The target is the EIIB subunit of a PTS transporter from Paenibacillus, possibly a single domain of the protein: MNYDQLAKEILSRVGGIENVTSVVHCVTRLRFQLKDEGLAKTEELKNLSGVITVMQSGGQYQVVVGNEVPDVHKAITKIRKWSSDDEETLIPMTKKHPKETSSIVLLI

The starting binder is a nanobody of 116 residues: EVQLVESGGGLVQAGGSLRLFCAASGFTVSSYNVAWLRQAPGKRREWVALIGNDGETIYADSVKDRFTISRDNAKNTVSLQMNSLKPEDTAIYFCARYSRLRYDLWGQGTQVTVSS

Modelled complex:
């Protein structure tokens, strides 16, 4: 599976990078904070190869991708950093963390 | 040999209950994400529920609070308890192993028919 391609397809369907204020992950899920959840194309995401389902809970827009979510999250943070040219749009990823949350990215 | 085998399907009246079983062989079910999906006649296959290797359970909105996915590690099985069944739940139900961003192993499916 091409993680970079999946990351691009997810970001476009959550309303683009400008709509994402943050994205973190747990064991199986990307957890987005979106400016406007109405911009998300939820049915398209649910049908995307590499996405199990989409859930909206607790003010989060959650995309379930399974146990390889760290690699998908990493690919997302590459797109965000590459798109902005500025590193201050990324939360430092130097924290030592176990498996579920290796990084937190604050997207503006 | 690695396989999944579903059982427990059948005909049930609306409002009734049914329990499906998914028996795994050749691998340890608790080491993977395992899902139930269903396909109604003329419709696309849709995801129903997931139990993760960490034990987390996730449900589609259409079945939330009516269906319960669970795992019995001693029997190496995953089950789906289906309560308050509706005619819309009529479908072939598949269990599937999810790994590497895809369903890489499927059972043959078991038919569930809910009559009014």
């Amino acid at each position: 599976m091409n993680y970079d391609q999946l990351a691009k397809e997810i970001l476009s369907r959550v309303g683009g990078i400008e709509n994402v204020t943050s994205v973190v992950h747990c064991v199986t899920r990307l957890r987005f904070q979106l400016k406007d959840e109405g911009l998300a194309k939820t049915e398209e995401l649910k049908n995307l190869s590499g996405v199990i389902t989409v859930m909206q809970s607790g003010g989060q827009y959650q995309v379930v991708v399974g146990n390889e979510v760290p690699d998908v999250h990493k690919a997302i943070t590459k797109i965000r950093k590459w798109s902005s040219d500025d590193e201050e749009t990324l939360i430092p990823m130097t924290k030592k963390h176990p498996k579920e949350t290796s990084s937190i990215v604050l997207l503006i | 040999e690695v396989q999944l085998v579903e059982s427990g399907g059948g005909l049930v009246q609306a409002g009734g209950s049914l329990r499906l079983f998914c028996a795994a062989s050749g691998f340890t079910v608790s080491s993977y994400n395992v899902a139930w999906l269903r396909q109604a006649p003329g419709k696309r296959r849709e995801w129903v529920a997931l139990i993760g290797n960490d034990g987390e359970t996730i449900y589609a909105d259409s079945v939330k609070d009516r269906f319960t996915i669970s795992r019995d590690n001693a029997k190496n099985t995953v089950s789906l308890q289906m309560n308050s069944l509706k005619p819309e739940d009529t479908a072939i139900y598949f269990c599937a192993r999810y790994s590497r961003l895809r369903y890489d192993l499927w059972g043959q499916g078991t038919q569930v028919t809910v009559s009014s």

The site on the target includes strand residues R29, I52, T53, M55 and V64, helix residues Y3, L6 and V72, and loop residues such as M1, V27, T28, G50 and V65 to E68. Numbering runs sequentially along each chain, without an antibody scheme. Every structure and binding outcome here is a prediction, with no affinity measurement behind it. Each candidate is made from the best design so far and compared with it.

What happens with D54E/E56D in the binder's CDR2, combined with L101M/Y103H in CDR3?

Result: This candidate is expected to be a much weaker binder. In the starting design, D54 rests against target V27, E56 forms a salt bridge with target R29, L101 sits among target M1, Y3, L6, V65 and V72, and Y103 grazes target I52. The candidate has no reliable pose, and the four mutations cannot be judged separately.

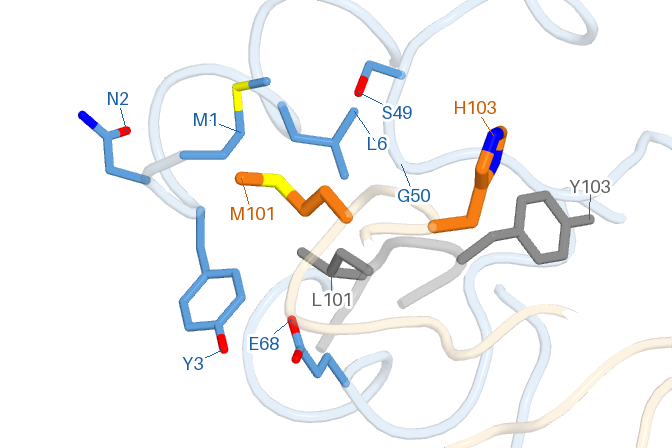
L101M and Y103H near target M1, Y3, L6 and E68, with old side chains in gray, new ones in orange and target residues in blue. Throughout, dashed lines are the polar contacts of just the one model drawn; the text follows the consensus of the predictions, so the two can differ.

How does the binder fare with L101A alone?

Result: The calculation strongly disfavors it, and finds no convincing placement. Alanine is probably too short to fill the hydrophobic patch that leucine occupies around target Y3 and L6.

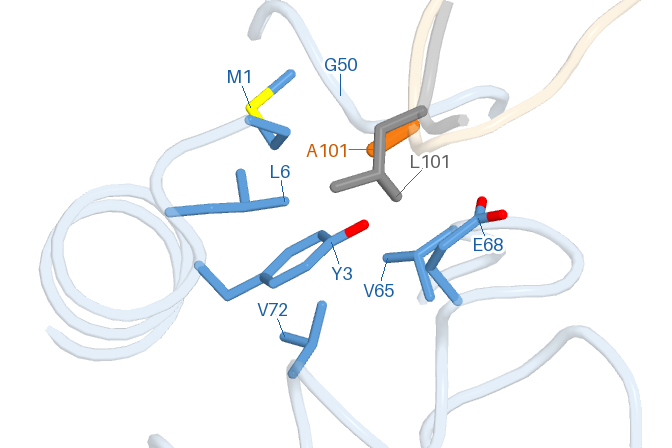
L101A with target M1, Y3, L6, V65 and V72.

And what of L101R, a long, charged side chain at the same position?

Result: The modelled interaction gets much weaker, again without a dependable pose. Arginine has the length that alanine lacks, but burying its charge in a greasy patch is likely costly.

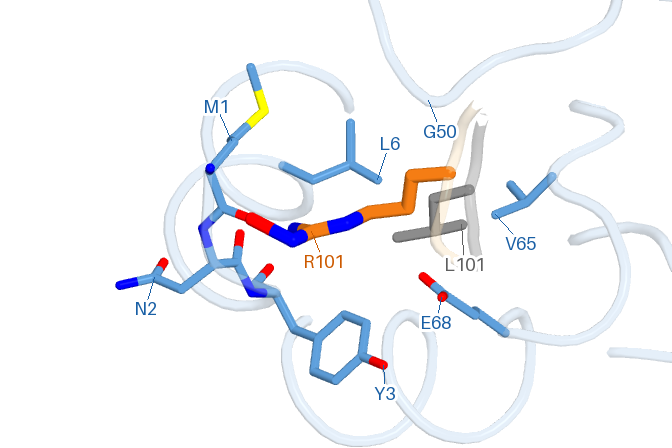
L101R with target M1, Y3, L6, V65 and E68.

Does I58L, which moves a branch point in a CDR2 side chain, make a difference?

Result: This is expected to be a stronger binder, and it becomes the best design so far. Isoleucine touches target R29, M55 and V64, while leucine keeps only the latter two. Binder D54 also loosens from target V27, and binder R100 loses its backbone hydrogen bond to target E68. These losses do not explain the gain, though leucine's shape may suit the strand surface better.

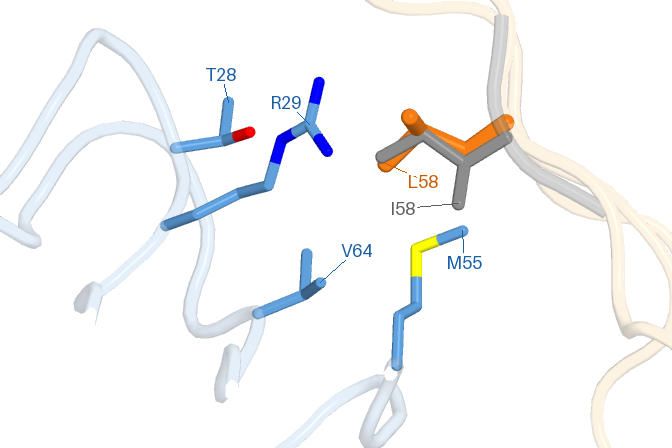
I58L with target T28, R29, M55 and V64.

What does N53K in CDR2 do?

Result: Predicted binding stays about the same, and the mutation is not kept. Asparagine's hydrogen bond to target N67 gives way to lysine lying against that residue. Binder E56 gains a hydrogen bond to target T28, and R100 recovers its bond to target E68, without a net benefit.

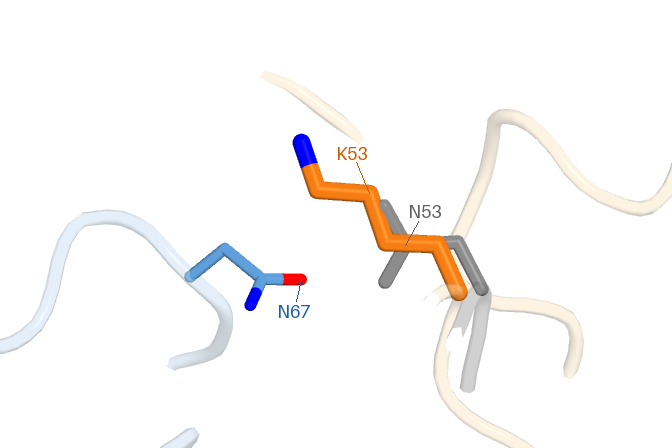
N53K beside target N67.

How about D54E/L58I/R100G/Y103F, spread over CDR2 and CDR3?

Result: The calculation strongly disfavors the set. Beforehand, binder L58 covers target M55 and V64, R100 leans on target M1, and D54 and Y103 make only glancing contacts. Afterward, no trustworthy pose remains. L58I undoes the earlier gain and glycine may loosen CDR3, but no single cause is isolated.

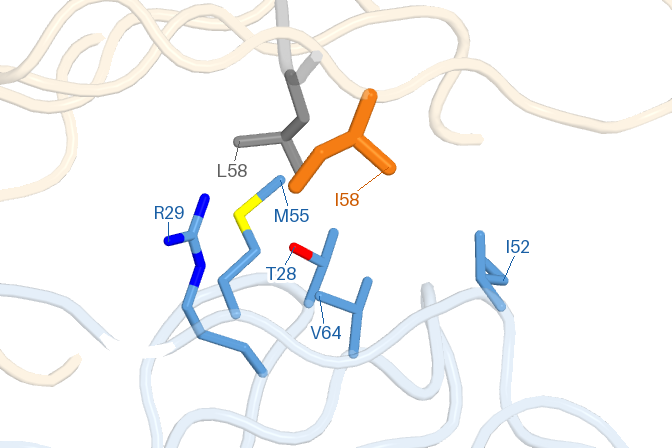
L58I with target R29, I52, M55 and V64.

What follows from R100H alone in CDR3?

Result: The modelled interaction gets weaker. Arginine's contact with target M1 disappears, while the histidine's backbone hydrogen-bonds to target E68 and binder L58 picks up target R29. A backbone bond needs no particular side chain, so the loss may reflect arginine's reach or its positive charge near E68.

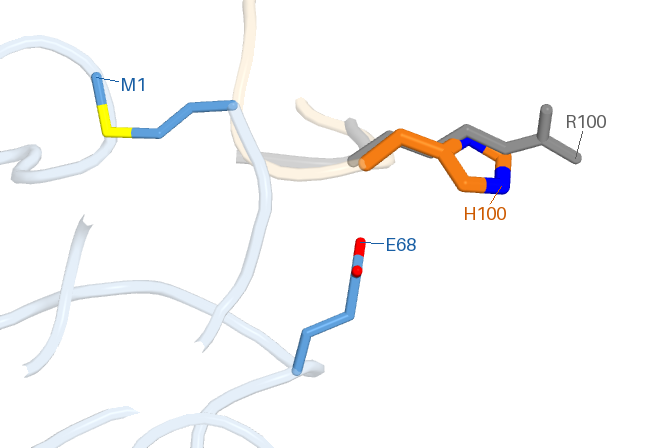
R100H with target M1 and E68.

How does an aromatic ring do in CDR2, with L58F?

Result: The candidate is expected to be a weaker binder. Phenylalanine keeps leucine's contacts with target M55 and V64 and adds R29. Touching more residues need not mean fitting better, and the rigid ring may be too bulky here.

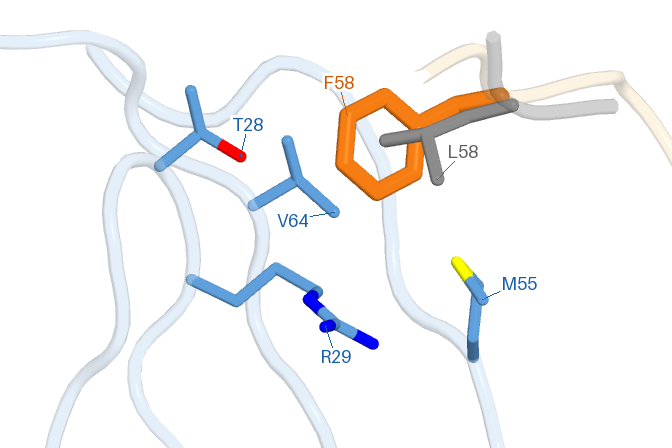
L58F with target T28, R29, M55 and V64.

What comes of L50P/D54G in CDR2 together with R100L/L101K in CDR3?

Result: The modelled interaction gets far weaker, and the pose becomes uncertain. Binder L50 previously covers target I52, D54 skims V27, R100 meets M1, and L101 fills the Y3 and L6 patch while pairing its backbone with target G50. Lysine at 101 recalls L101R, and proline may distort the binder's strand, but either explanation is a guess.

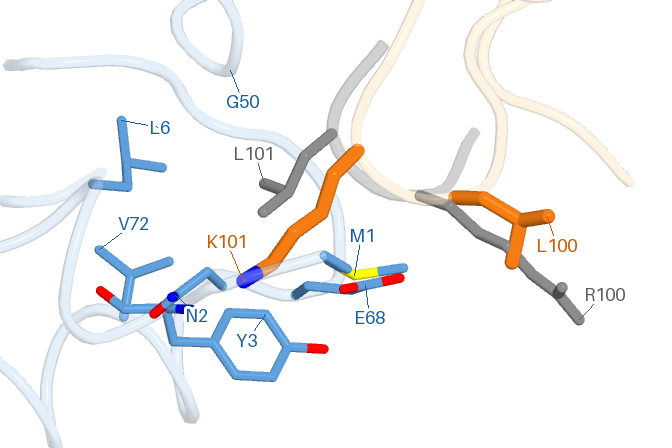
L101K and R100L, laid onto the earlier design's pose, with target M1, Y3, L6 and E68.

What does D54G do by itself?

Result: The calculation is indifferent, so the best design so far stands. Aspartate only brushes target V27, and glycine makes no lasting contact. Binder E56 now reaches target V27 and T28, and L58 reaches R29, while binder Y98 lets go of target V65. The aspartate appears dispensable.

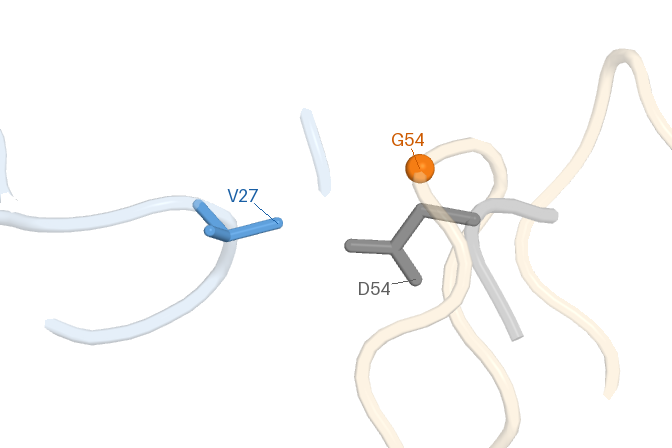
D54G beside target V27.

What if CDR2 carries a small polar residue, through L58S?

Result: A much weaker binder is expected, with no credible pose. Serine probably cannot cover target M55 and V64 as leucine does. Taken with isoleucine and phenylalanine, this suggests that the position needs a hydrophobic side chain of a particular size and shape.

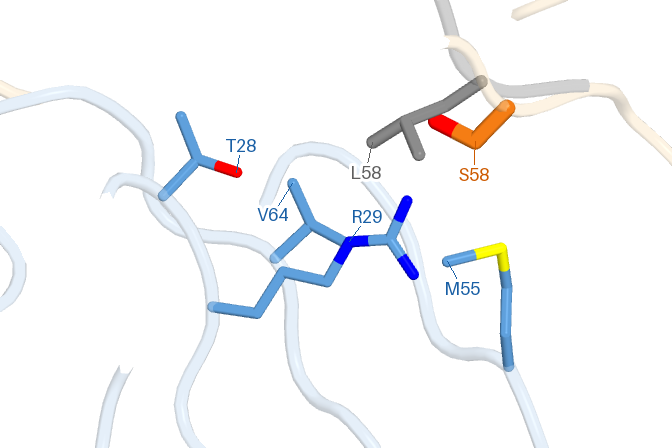
L58S with target T28, R29, M55 and V64.

How does Y98W, exchanging one aromatic for another in CDR3, turn out?

Result: The calculation strongly favors it, and it joins I58L in the best design so far. Tyrosine lies on target I52 and V65 and hydrogen-bonds to the backbones of G50 and V65. Tryptophan gives up the G50 bond, keeps the V65 bond, and spreads across G50, V51, I52 and V65. Its broader ring plausibly fills this surface better while still offering a hydrogen-bond donor. Binder E56, L58 and R100 also gain contacts with target T28, R29 and E68, respectively.

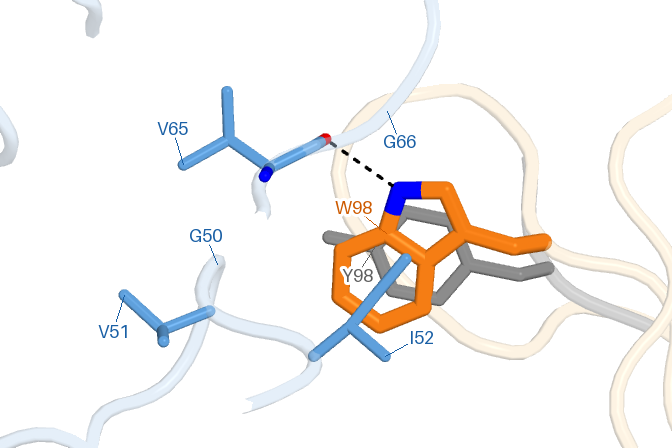
Y98W with target G50, V51, I52, V65 and G66.

What happens when N33L in CDR1 accompanies G52A/N53K/D54G in CDR2?

Result: The modelled interaction gets stronger, and all four mutations are carried forward. Binder position 33 trades a hydrogen bond to target N67 for packing against target I52 and G66. Binder A52 lightly meets target T28 and N67, where glycine had no stable contact. K53 lies along target N67 and bonds to it through its own backbone, while G54 gives up target V27. N53K and D54G were each neutral in an earlier background, so added nonpolar packing is a plausible cause, but the credit belongs to the group.

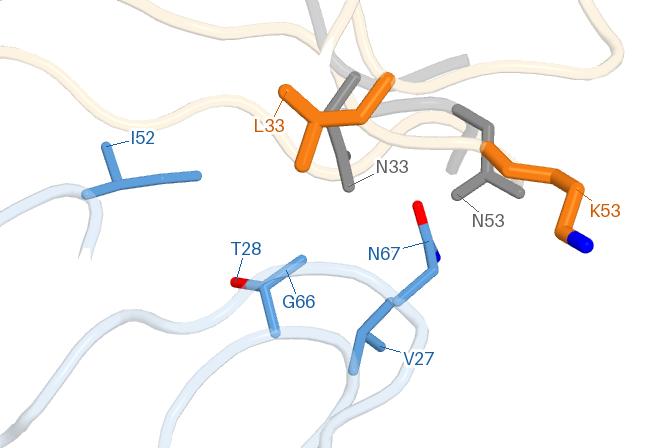
N33L and N53K with target T28, I52, G66 and N67.

Does adding a negative charge to CDR3 with S99D matter?

Result: Predicted binding is essentially unchanged, and serine stays. It only just reaches target E68, and aspartate puts a like charge close to that glutamate. Water may screen the repulsion.

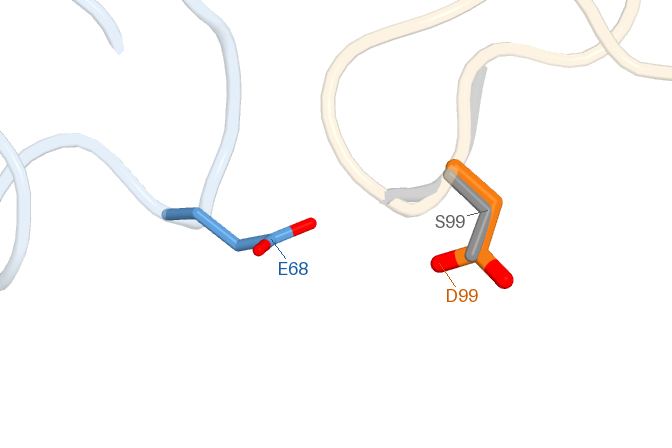
S99D beside target E68.

What about L33N/K53R/E56Y/W98I, which alters all three CDRs?

Result: This candidate is expected to be a far weaker binder and has no secure pose. The replaced residues supply L33's packing on target I52 and G66, K53's contacts with N67, E56's bonds to T28 and R29, and W98's broad footprint. Losing tryptophan or the salt bridge could each matter, but their shares are unknown.

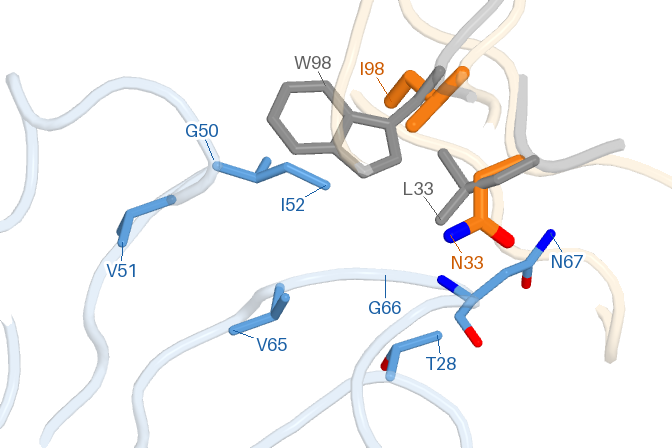
W98I and L33N with target G50, V51, I52, V65, G66 and N67.

How does Y103D, toward the end of CDR3, affect things?

Result: It is heavily disfavored by the calculation. Tyrosine merely skirts target I52, and aspartate has no persistent contact. Binder W98 loses its packing on target V65, while framework W47 gains target M55. So slight a direct contact hardly explains the drop, and the ring may instead support CDR3's shape.

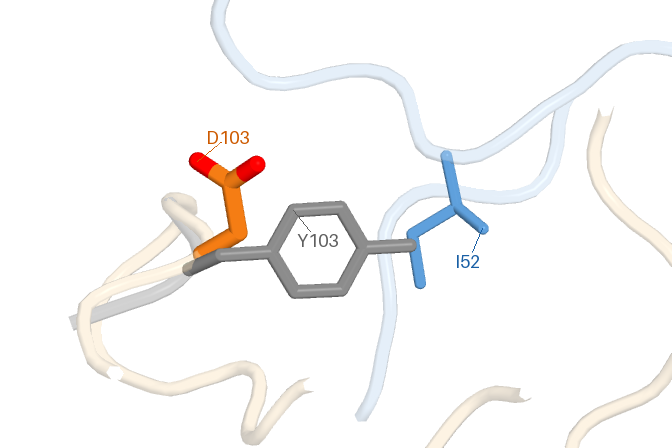
Y103D beside target I52.

What does a polar ring do in CDR3, with L101H?

Result: The modelled interaction gets weaker. Histidine retains leucine's contacts with target Y3, L6 and E68, adds M1, and forms hydrogen bonds to E68 and the G50 backbone, while binder R100 loses its bond to target E68. Its bulk may preserve the pose, but its polarity seems to suit the patch less well than leucine.

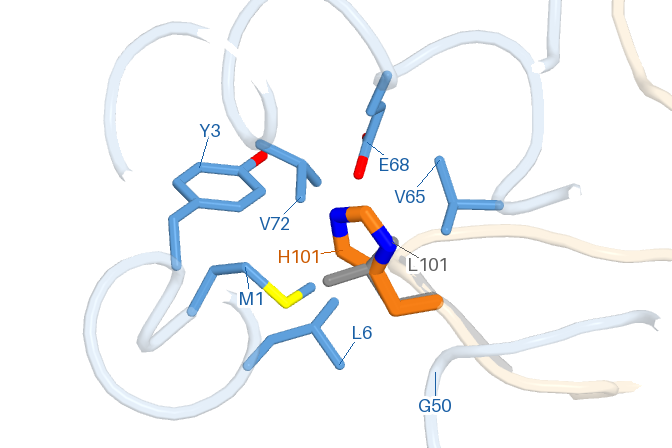
L101H with target M1, Y3, L6, G50 and E68.

The best design overall carries N33L/G52A/N53K/D54G/I58L/Y98W. It has a confidently modelled interface and is expected to be a much stronger binder than the start: EVQLVESGGGLVQAGGSLRLFCAASGFTVSSYLVAWLRQAPGKRREWVALIAKGGETLYADSVKDRFTISRDNAKNTVSLQMNSLKPEDTAIYFCARWSRLRYDLWGQGTQVTVSS

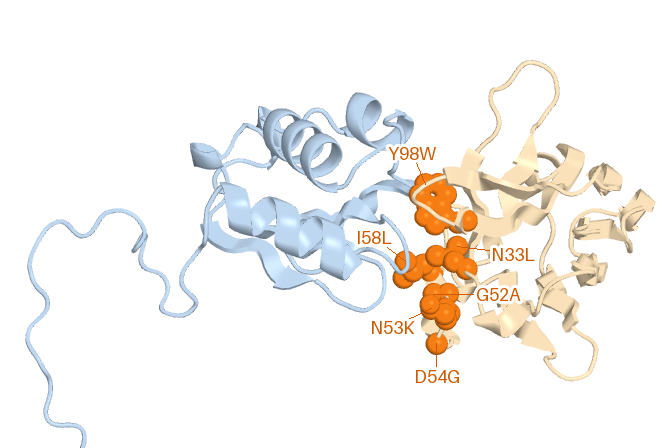
The whole final complex, with the target in pale blue, the binder in pale orange and side chains that differ from the start as orange spheres.

Against this target, the predictions favor well-fitted hydrophobic side chains at three binder positions: tryptophan at 98 over target G50, V51, I52 and V65, leucine at 101 against target Y3 and L6, and leucine at 58 on target M55 and V64. Binder L33, W47 and L50 complete the cover around target I52. Polar contacts accompany this core, from binder E56 to target T28 and R29, and from the backbones of binder K53 and R100 to target N67 and E68, although E56 is never tested alone.

The predictions also favor keeping binder R100 and Y103, while tolerating glycine at 54 and aspartate at 99. They argue against small, charged or polar residues at 101, serine or phenylalanine at 58, histidine at 100 and aspartate at 103.